Changes to a minibinder against a bacterial pleckstrin homology domain-containing protein

The target was a bacterial pleckstrin homology domain-containing protein from Vulcanimicrobiota bacterium.

Target sequence: MADIVIKDDQLDVKISLVDKLLGFHGSFHIPLAHVTNAFVSSFEDLELQYKLEGENFGFYKSVGVFANPEGLIFVDASGAGDVLVIETRGERFPRIAVQLPSDQDVNAVAHAITQRIPDSGPVE

Starting binder sequence: DYYFFFHFFYFIYEKNDPKLLRIMVKSMEDLYEDIKEIDDPEMEELARKLLDILQDFEKKLNKNKLTKKELESYEKDFQETFEKLKEKVLA

Co-folded model of the target and the binder:
């Protein structure tokens, strides 16, 4: 589970200490100019093929670097449910998929991120 | 299948893909920096050791000096150190 912070020119994906260990990755600090999309998906729709780094922790937790036919994806999700997908260019991970705390509206967060990025054109 | 766990060291060795190793080294550097902010010397030492193991593995892989026996040693040392750090964090 991760916290999203939208700053003036940066998107932070804050990963808990436990999840940092499980996924072998610190928090993300991504320039908004490198964010190309944000949308809500499900864990099943991520089409993960195999895990590249991190440890499976129980049967309901997926944290770490995975691969699918489209490339690398960092995942921090617990079981089934909605995940926020952040797509990037020029970053180590073209996609980041995280579950938000249950008291947050994932659709609202995805919308807020997309309001900060141009569609596929240059950064303003 | 998608829950199948691959050992990172064997995967990088078989794929011969140093770019994936570079990604993990960078990921561990970021993790190490975050752990330093916790102000726990034991966690910091363990995280530093994990990073040192990966950096040394990367150097040997890039120079084509890595044997399967060395690969097994790196994997063992990494897993043992990681389990200690995990115990510290989860305790």
């Amino acid at each position: 589970m991760a916290d999203i912070v939208i700053k003036d020119d940066q998107l932070d994906v804050k990963i808990s200490l436990v999840d940092k260990l499980l996924g072998f990755h610190g928090s993300f600090h991504i320039p908004l100019a490198h964010v190309t999309n944000a949308f809500v998906s499900s864990f099943e729709d991520l089409e993960l093929q195999y895990k590249l780094e991190g440890e499976n922790f129980g049967f309901y937790k997926s944290v770490g670097v995975f691969a699918n036919p489209e490339g690398l994806i960092f995942v921090d999700a617990s079981g089934a449910g909605d995940v926020l997908v952040i797509e990037t260019r020029g970053e180590r991970f073209p996609r980041i998929a995280v579950q938000l705390p249950s008291d947050q509206d994932v659709n609202a967060v995805a919308h807020a991120i997309t309001q900060r990025i141009p569609d596929s054109g240059p950064v303003e | 299948d998608y829950y199948f766990f691959f050992h990172f060291f064997y995967f990088i060795y078989e794929k011969n893909d140093p770019k994936l190793l570079r990604i993990m080294v960078k990921s561990m550097e970021d993790l190490y920096e975050d752990i330093k902010e916790i102000d726990d010397p034991e966690m910091e030492e363990l995280a530093r050791k994990l990073l040192d193991i990966l950096q040394d593995f990367e150097k040997k892989l890039n120079k084509n000096k890595l044997t399967k026996k060395e690969l097994e040693s790196y994997e063992k040392d990494f897993q043992e150190t990681f389990e200690k750090l995990k115990e510290k964090v989860l305790a």

All structures and effects on binding described here were computed by a predictive model, and none was measured in a laboratory.

Step 1. F82Y+L85A altered the binder's fourth helix, where F82 lay against target L21 and F24, and L85 against L21. The pair was predicted to be advantageous and became the incumbent. Y82 kept both ring contacts and added hydrogen bonds to target E55 and the backbone of L21, while A85 only grazed L21. The new hydroxyl plausibly anchored the ring, although neither change was tested alone.

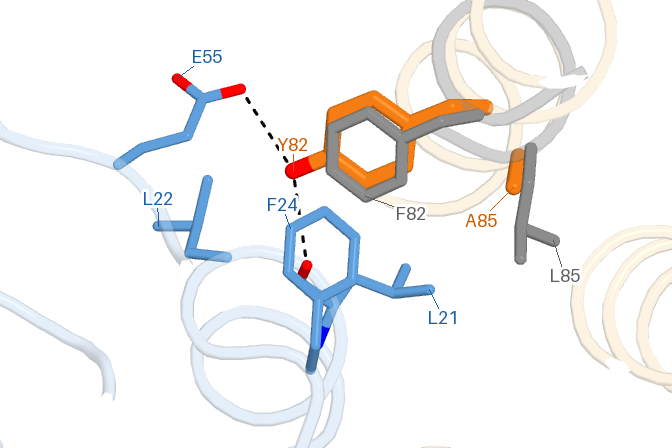
F82Y+L85A beside target L21, L22, F24 and E55, with old side chains in gray, new ones in orange and target residues in blue. Each close-up shows one of several predicted models, with close polar atoms joined by dashes; the text counts only contacts that most of the models share.

Step 2. F5L+K26V+D34T replaced a loop residue touching target F24 and two second-helix residues. K26 rested on target R92, while D34 formed a salt bridge with K20 and a hydrogen bond to the S27 backbone. The combination was predicted to be severely damaging and was dropped. No reliable binding arrangement emerged. Threonine is short and uncharged, so a lost salt bridge may have contributed.

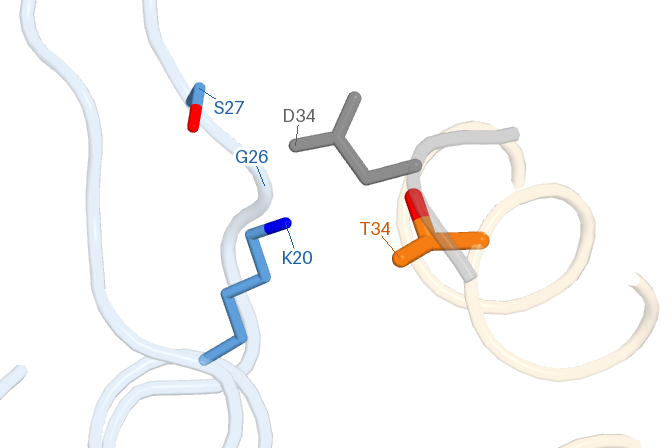
D34T with target K20, G26 and S27.

Step 3. In F8L+F11Y+M28A, first-helix F8 had brushed target L52 and E53, F11 had leaned on L52, and second-helix M28 on F24. The prediction was advantageous, giving a new incumbent. The binder repositioned: L8 skimmed L52, Y11 had no consistent contact, and A28 still met F24. Binder L20 reached target L52, and I23 bonded to the R92 backbone. Smaller side chains may have allowed a better seating.

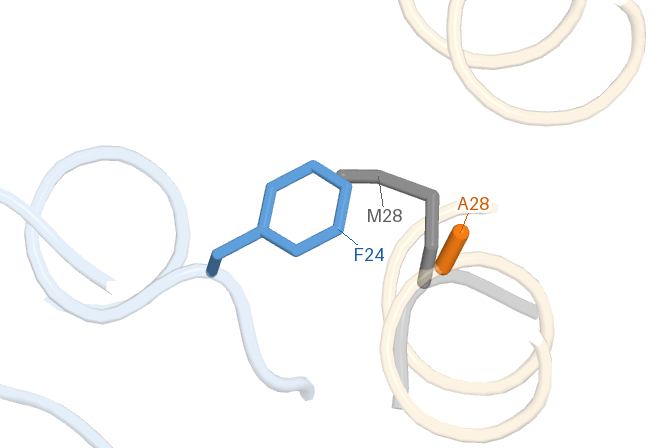
M28A with target F24.

Step 4. I35F enlarged a second-helix residue that only lightly touched target L17 and L21. This change was predicted to be damaging, and the incumbent stood. F35 pressed against target L17 and K20, but binder D30, M43 and V89 lost contacts with H25, L21 and L17, respectively. The ring probably gained its own packing at the expense of the surrounding fit.

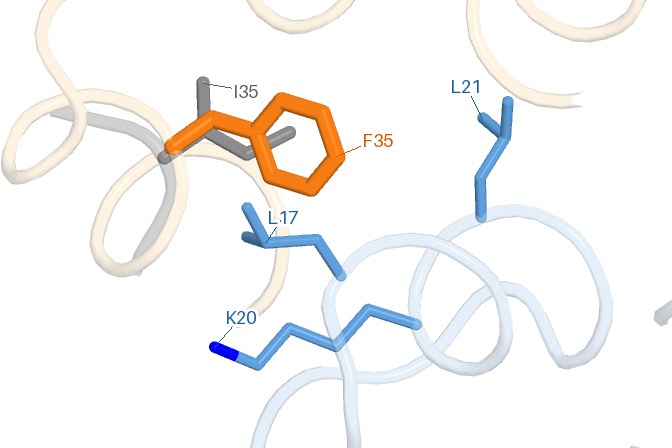
I35F with target L17, K20 and L21.

Step 5. I23L+D30E+L50V involved the second and third helices. I23 touched target L72 and bonded to the R92 backbone, D30 hydrogen-bonded to H25 and paired with R92, and L50 contacted F24. Though chemically conservative, the set was predicted to be highly damaging and was discarded. The complex could not be modelled with confidence. Preserving charge and hydrophobicity was apparently insufficient when side-chain length and branching differed.

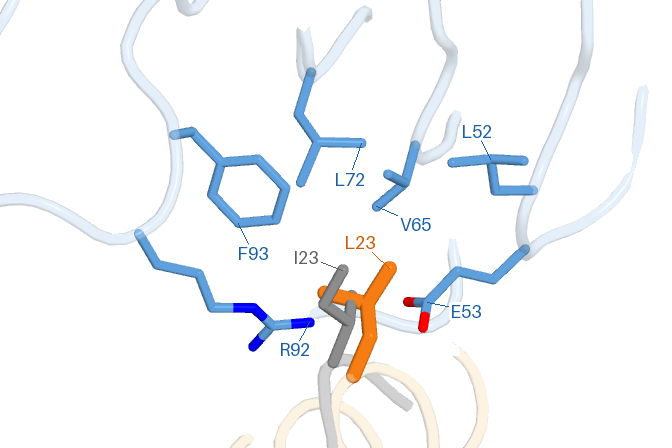
I23L with target L52, E53, V65, L72, R92 and F93.

Step 6. L8D+A85T put polar groups where L8 grazed target L52 and A85 now sat against L21. The predicted effect was strongly damaging, so neither was kept. T85 still met L21, but D8 had no stable partner, and binder I23 and D30 lost their hydrogen bonds to target R92 and H25. Polar groups beside these leucines may have shed water without compensation.

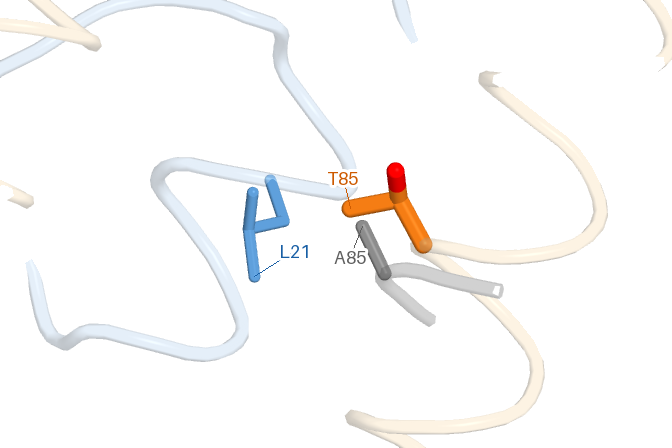
A85T with target L21.

Step 7. L20I+D30Y+A85D changed second-helix L20, which touched target L52, along with D30, the partner of H25 and R92, and A85, next to L21. Severe damage to binding was predicted, and the incumbent remained. No dependable placement was found. Removing a carboxylate from beside an arginine and adding one beside a leucine were both plausible causes.

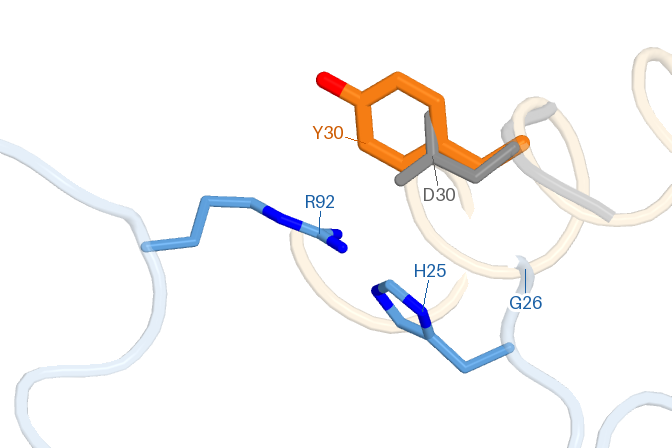
D30Y with target H25, G26 and R92.

Step 8. L31I moved the branch point of a second-helix side chain lying against target K20, F24 and H25. Alone, it was predicted to be advantageous and was carried forward. I31 contacted K20, L21 and F24 as the binder settled into a different position. Binder L8 gained a backbone hydrogen bond with target L52, and Y11 reached the same leucine, while I23 lost its bond to R92. Since the two isomers are similarly hydrophobic, shape was the likely reason.

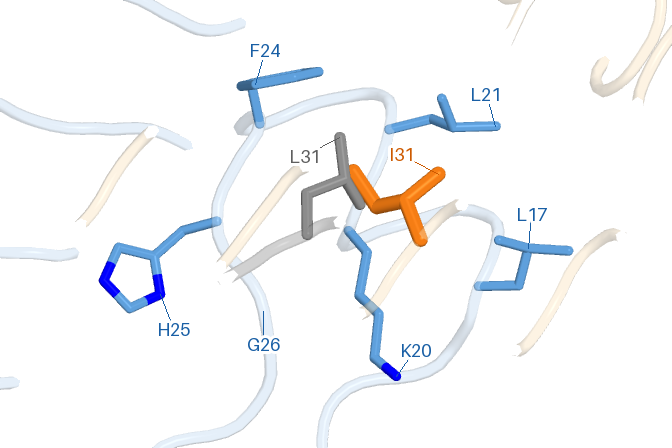
L31I with target L17, K20, L21, F24, H25 and G26.

Step 9. L8F+M24V restored the original ring where L8 touched target L52 and E53 and bonded to the L52 backbone. It also shortened second-helix M24, which scarcely reached F24. The pair was predicted to be damaging and was set aside. V24 made firmer contact with F24, but F8 lost the hydrogen bond and only brushed its neighbors. The ring may have been too bulky for a close approach to that target strand.

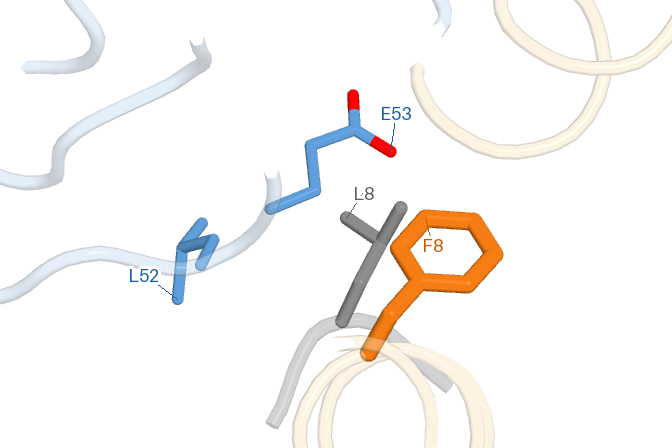
L8F with target L52 and E53.

Step 10. F4P+A85L replaced loop residue F4, which rested on target K51, and returned leucine to a position where alanine now hardly reached L21. This design, predicted to be advantageous, became the incumbent. P4 lightly touched the target from L52 to E55, L85 packed against L21, and binder L90 reached V18. Proline may have steadied the loop while leucine filled a gap, which suggested that alanine had not been essential to the gain in step 1.

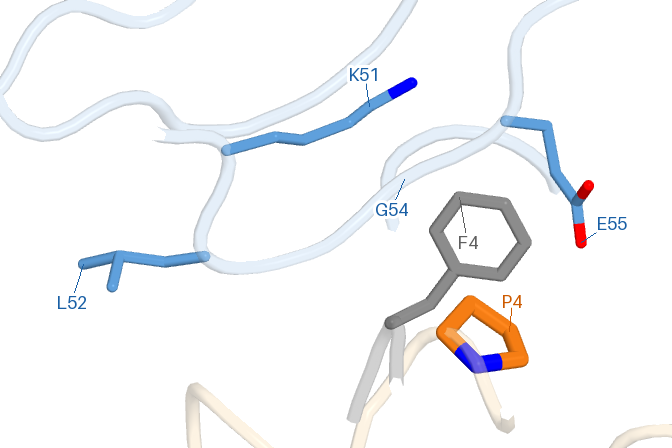
F4P with target K51, L52, G54 and E55.

Step 11. D30L+I31V altered adjacent residues. D30 by now formed a salt bridge with target K20 and a hydrogen bond to the S27 backbone, while I31 lay against K20, L21 and F24. The result was predicted to be very damaging and was rejected. L30 merely grazed G26, V31 barely reached K20, and binder Y82 parted from F24. Polar anchoring and hydrophobic packing seemed to have been lost together.

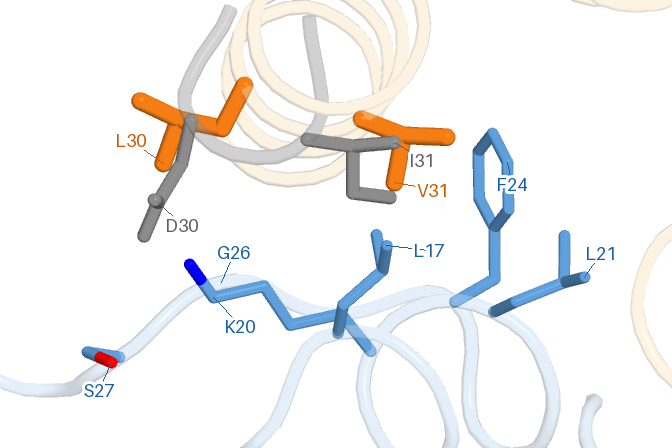
D30L+I31V with target L17, K20, L21, F24, G26 and S27.

Step 12. D17W+K19Y+D30Q changed loop residue D17, which formed a salt bridge with target R92, second-helix K19, which lay along that arginine, and D30, the partner of K20. The prediction was damaging, leaving the incumbent in place. W17 found no lasting contact and Y19 only skimmed R92. Q30 hydrogen-bonded to K20 and the S27 backbone, but neutral bonding probably could not make up for the missing charge pairs.

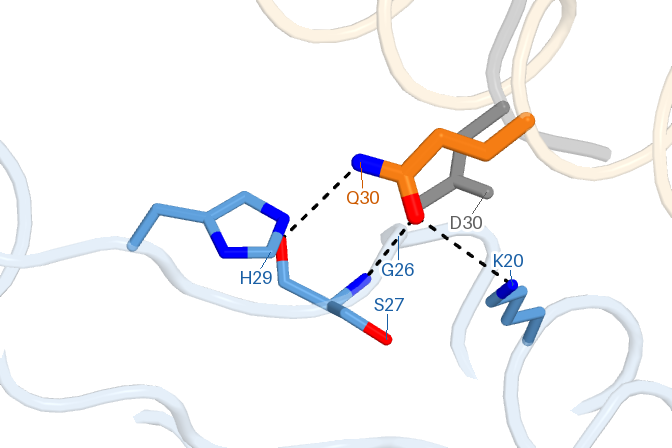
D30Q with target K20, G26, S27 and H29.

Step 13. D17N exchanged the carboxylate facing target R92 for an amide of similar size. It was predicted to be damaging and was not retained. N17 held no steady contact, and binder H7 also detached from target Y50 and L52. This isolated change suggested that the negative charge mattered at position 17.

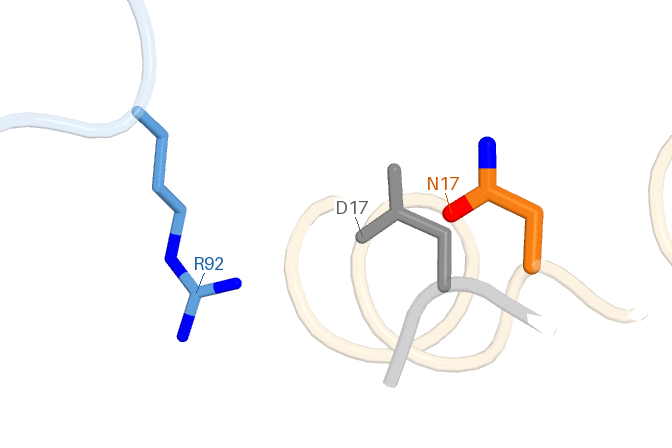
D17N with target R92.

Step 14. S27L+D34S replaced second-helix S27, which nestled against target F24 and H25 and bonded to the G26 backbone, and D34, which touched L17 and paired with K20. Predicted to be severely damaging, the pair was abandoned. The model gave no credible complex. Leucine may have crowded the target loop, and serine, like threonine earlier, could not supply a charge for K20.

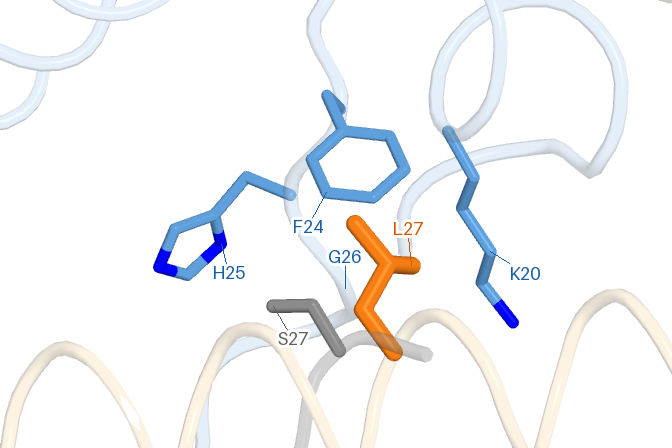
S27L with target K20, F24, H25 and G26.

Step 15. L8G+L20S+L85F altered leucines that contacted target L52 and E53, L72, and L21, respectively. The combination was predicted to be damaging, and the incumbent was kept. G8 lost its hold, S20 hydrogen-bonded to target R92, and F85 stayed against L21. The new bond probably did not repay the lost hydrophobic surface, and glycine may also have loosened the first helix.

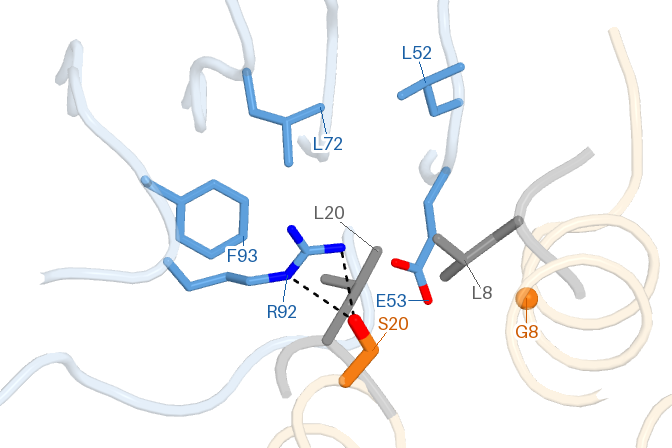
L8G+L20S with target L52, E53, L72, R92 and F93.

Step 16. I31Q+F78S+Y82V changed side chains that converged on target F24 from the second and fourth helices. I31 and Y82 also engaged L21. A strongly damaging effect was predicted, and the set was discarded. The binder moved, and although Q31 still met L21 and F24, neither S78 nor V82 held the target. Removing the aromatic rings likely dismantled the pocket around F24.

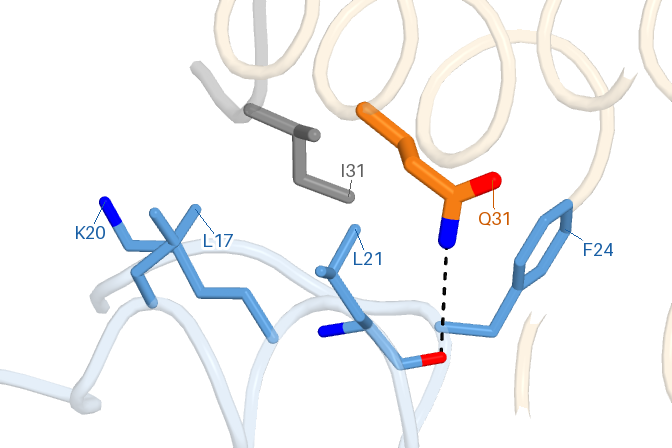
I31Q with target L17, K20, L21 and F24.

Step 17. H7P+P18K+I23V replaced loop residue H7, which hydrogen-bonded to target Y50 and touched L52, and two second-helix residues. P18 had no regular partner, and I23 lay against H25, R92 and F93. The set was predicted to be advantageous and was adopted. V23 kept those contacts, while P7 and K18 made no steady ones. Binder Y3 now reached target F43, L48 and Y50, although L8 lost its backbone bond to L52. Proline may have reorganized the loop, but no change was isolated.

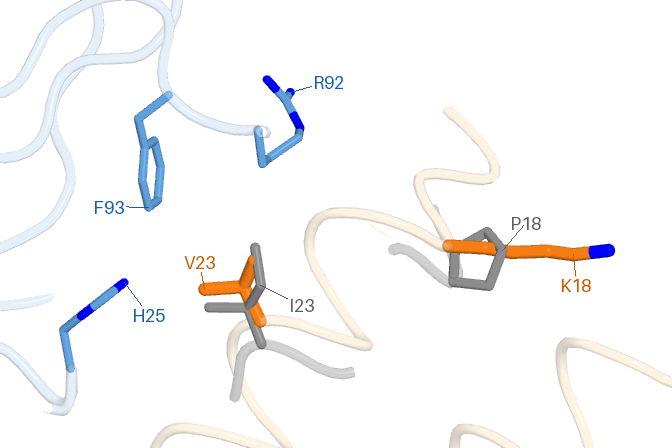
P18K+I23V with target H25, R92 and F93.

The design from step 17 was the best overall, with a confidently modelled interface and a large predicted advantage over the start. It carried F4P+H7P+F8L+F11Y+P18K+I23V+M28A+L31I+F82Y, with position 85 back at leucine.

Final binder sequence: DYYPFFPLFYYIYEKNDKKLLRVMVKSAEDIYEDIKEIDDPEMEELARKLLDILQDFEKKLNKNKLTKKELESYEKDFQETYEKLKEKVLA

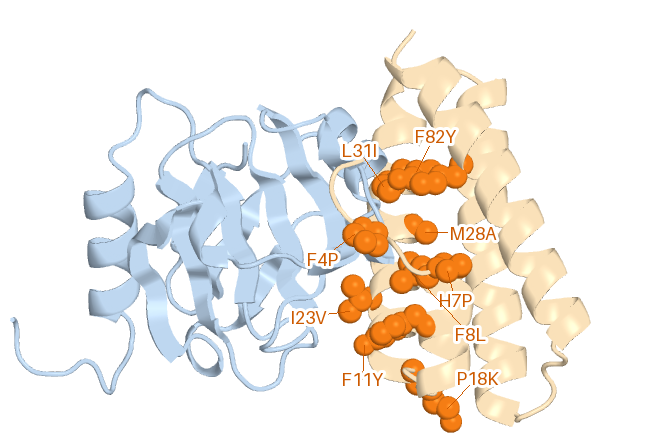
The final complex, with the target in pale blue, the binder in pale orange and side chains that differ from the start as orange spheres.

The predictions favored a closely fitted hydrophobic surface around target L17, L21 and F24. The binder supplied isoleucine at 31 and 35, aromatic rings at 78 and 82, and leucine at 85, with the Y82 hydroxyl suited to bonding with the L21 backbone. Around this surface they favored aspartates, at 17 for target R92 and at 30 and 34 for K20, together with a small serine at 27 beside the target's H25 and G26. Farther along, binder L20 and V23 covered target R92 and F93, L8 and Y11 covered L52, and a proline-containing loop laid Y3 against F43, L48 and Y50 and bonded to the K51 backbone.

The clearest things to avoid, each predicted to be damaging alone, were a ring at binder position 35 and loss of the charge at 17. Designs also fared worse when they replaced D30, D34 or S27, exchanged L8, put polar groups at 85 or stripped the rings around target F24, though those changes came in groups and their individual costs remained uncertain.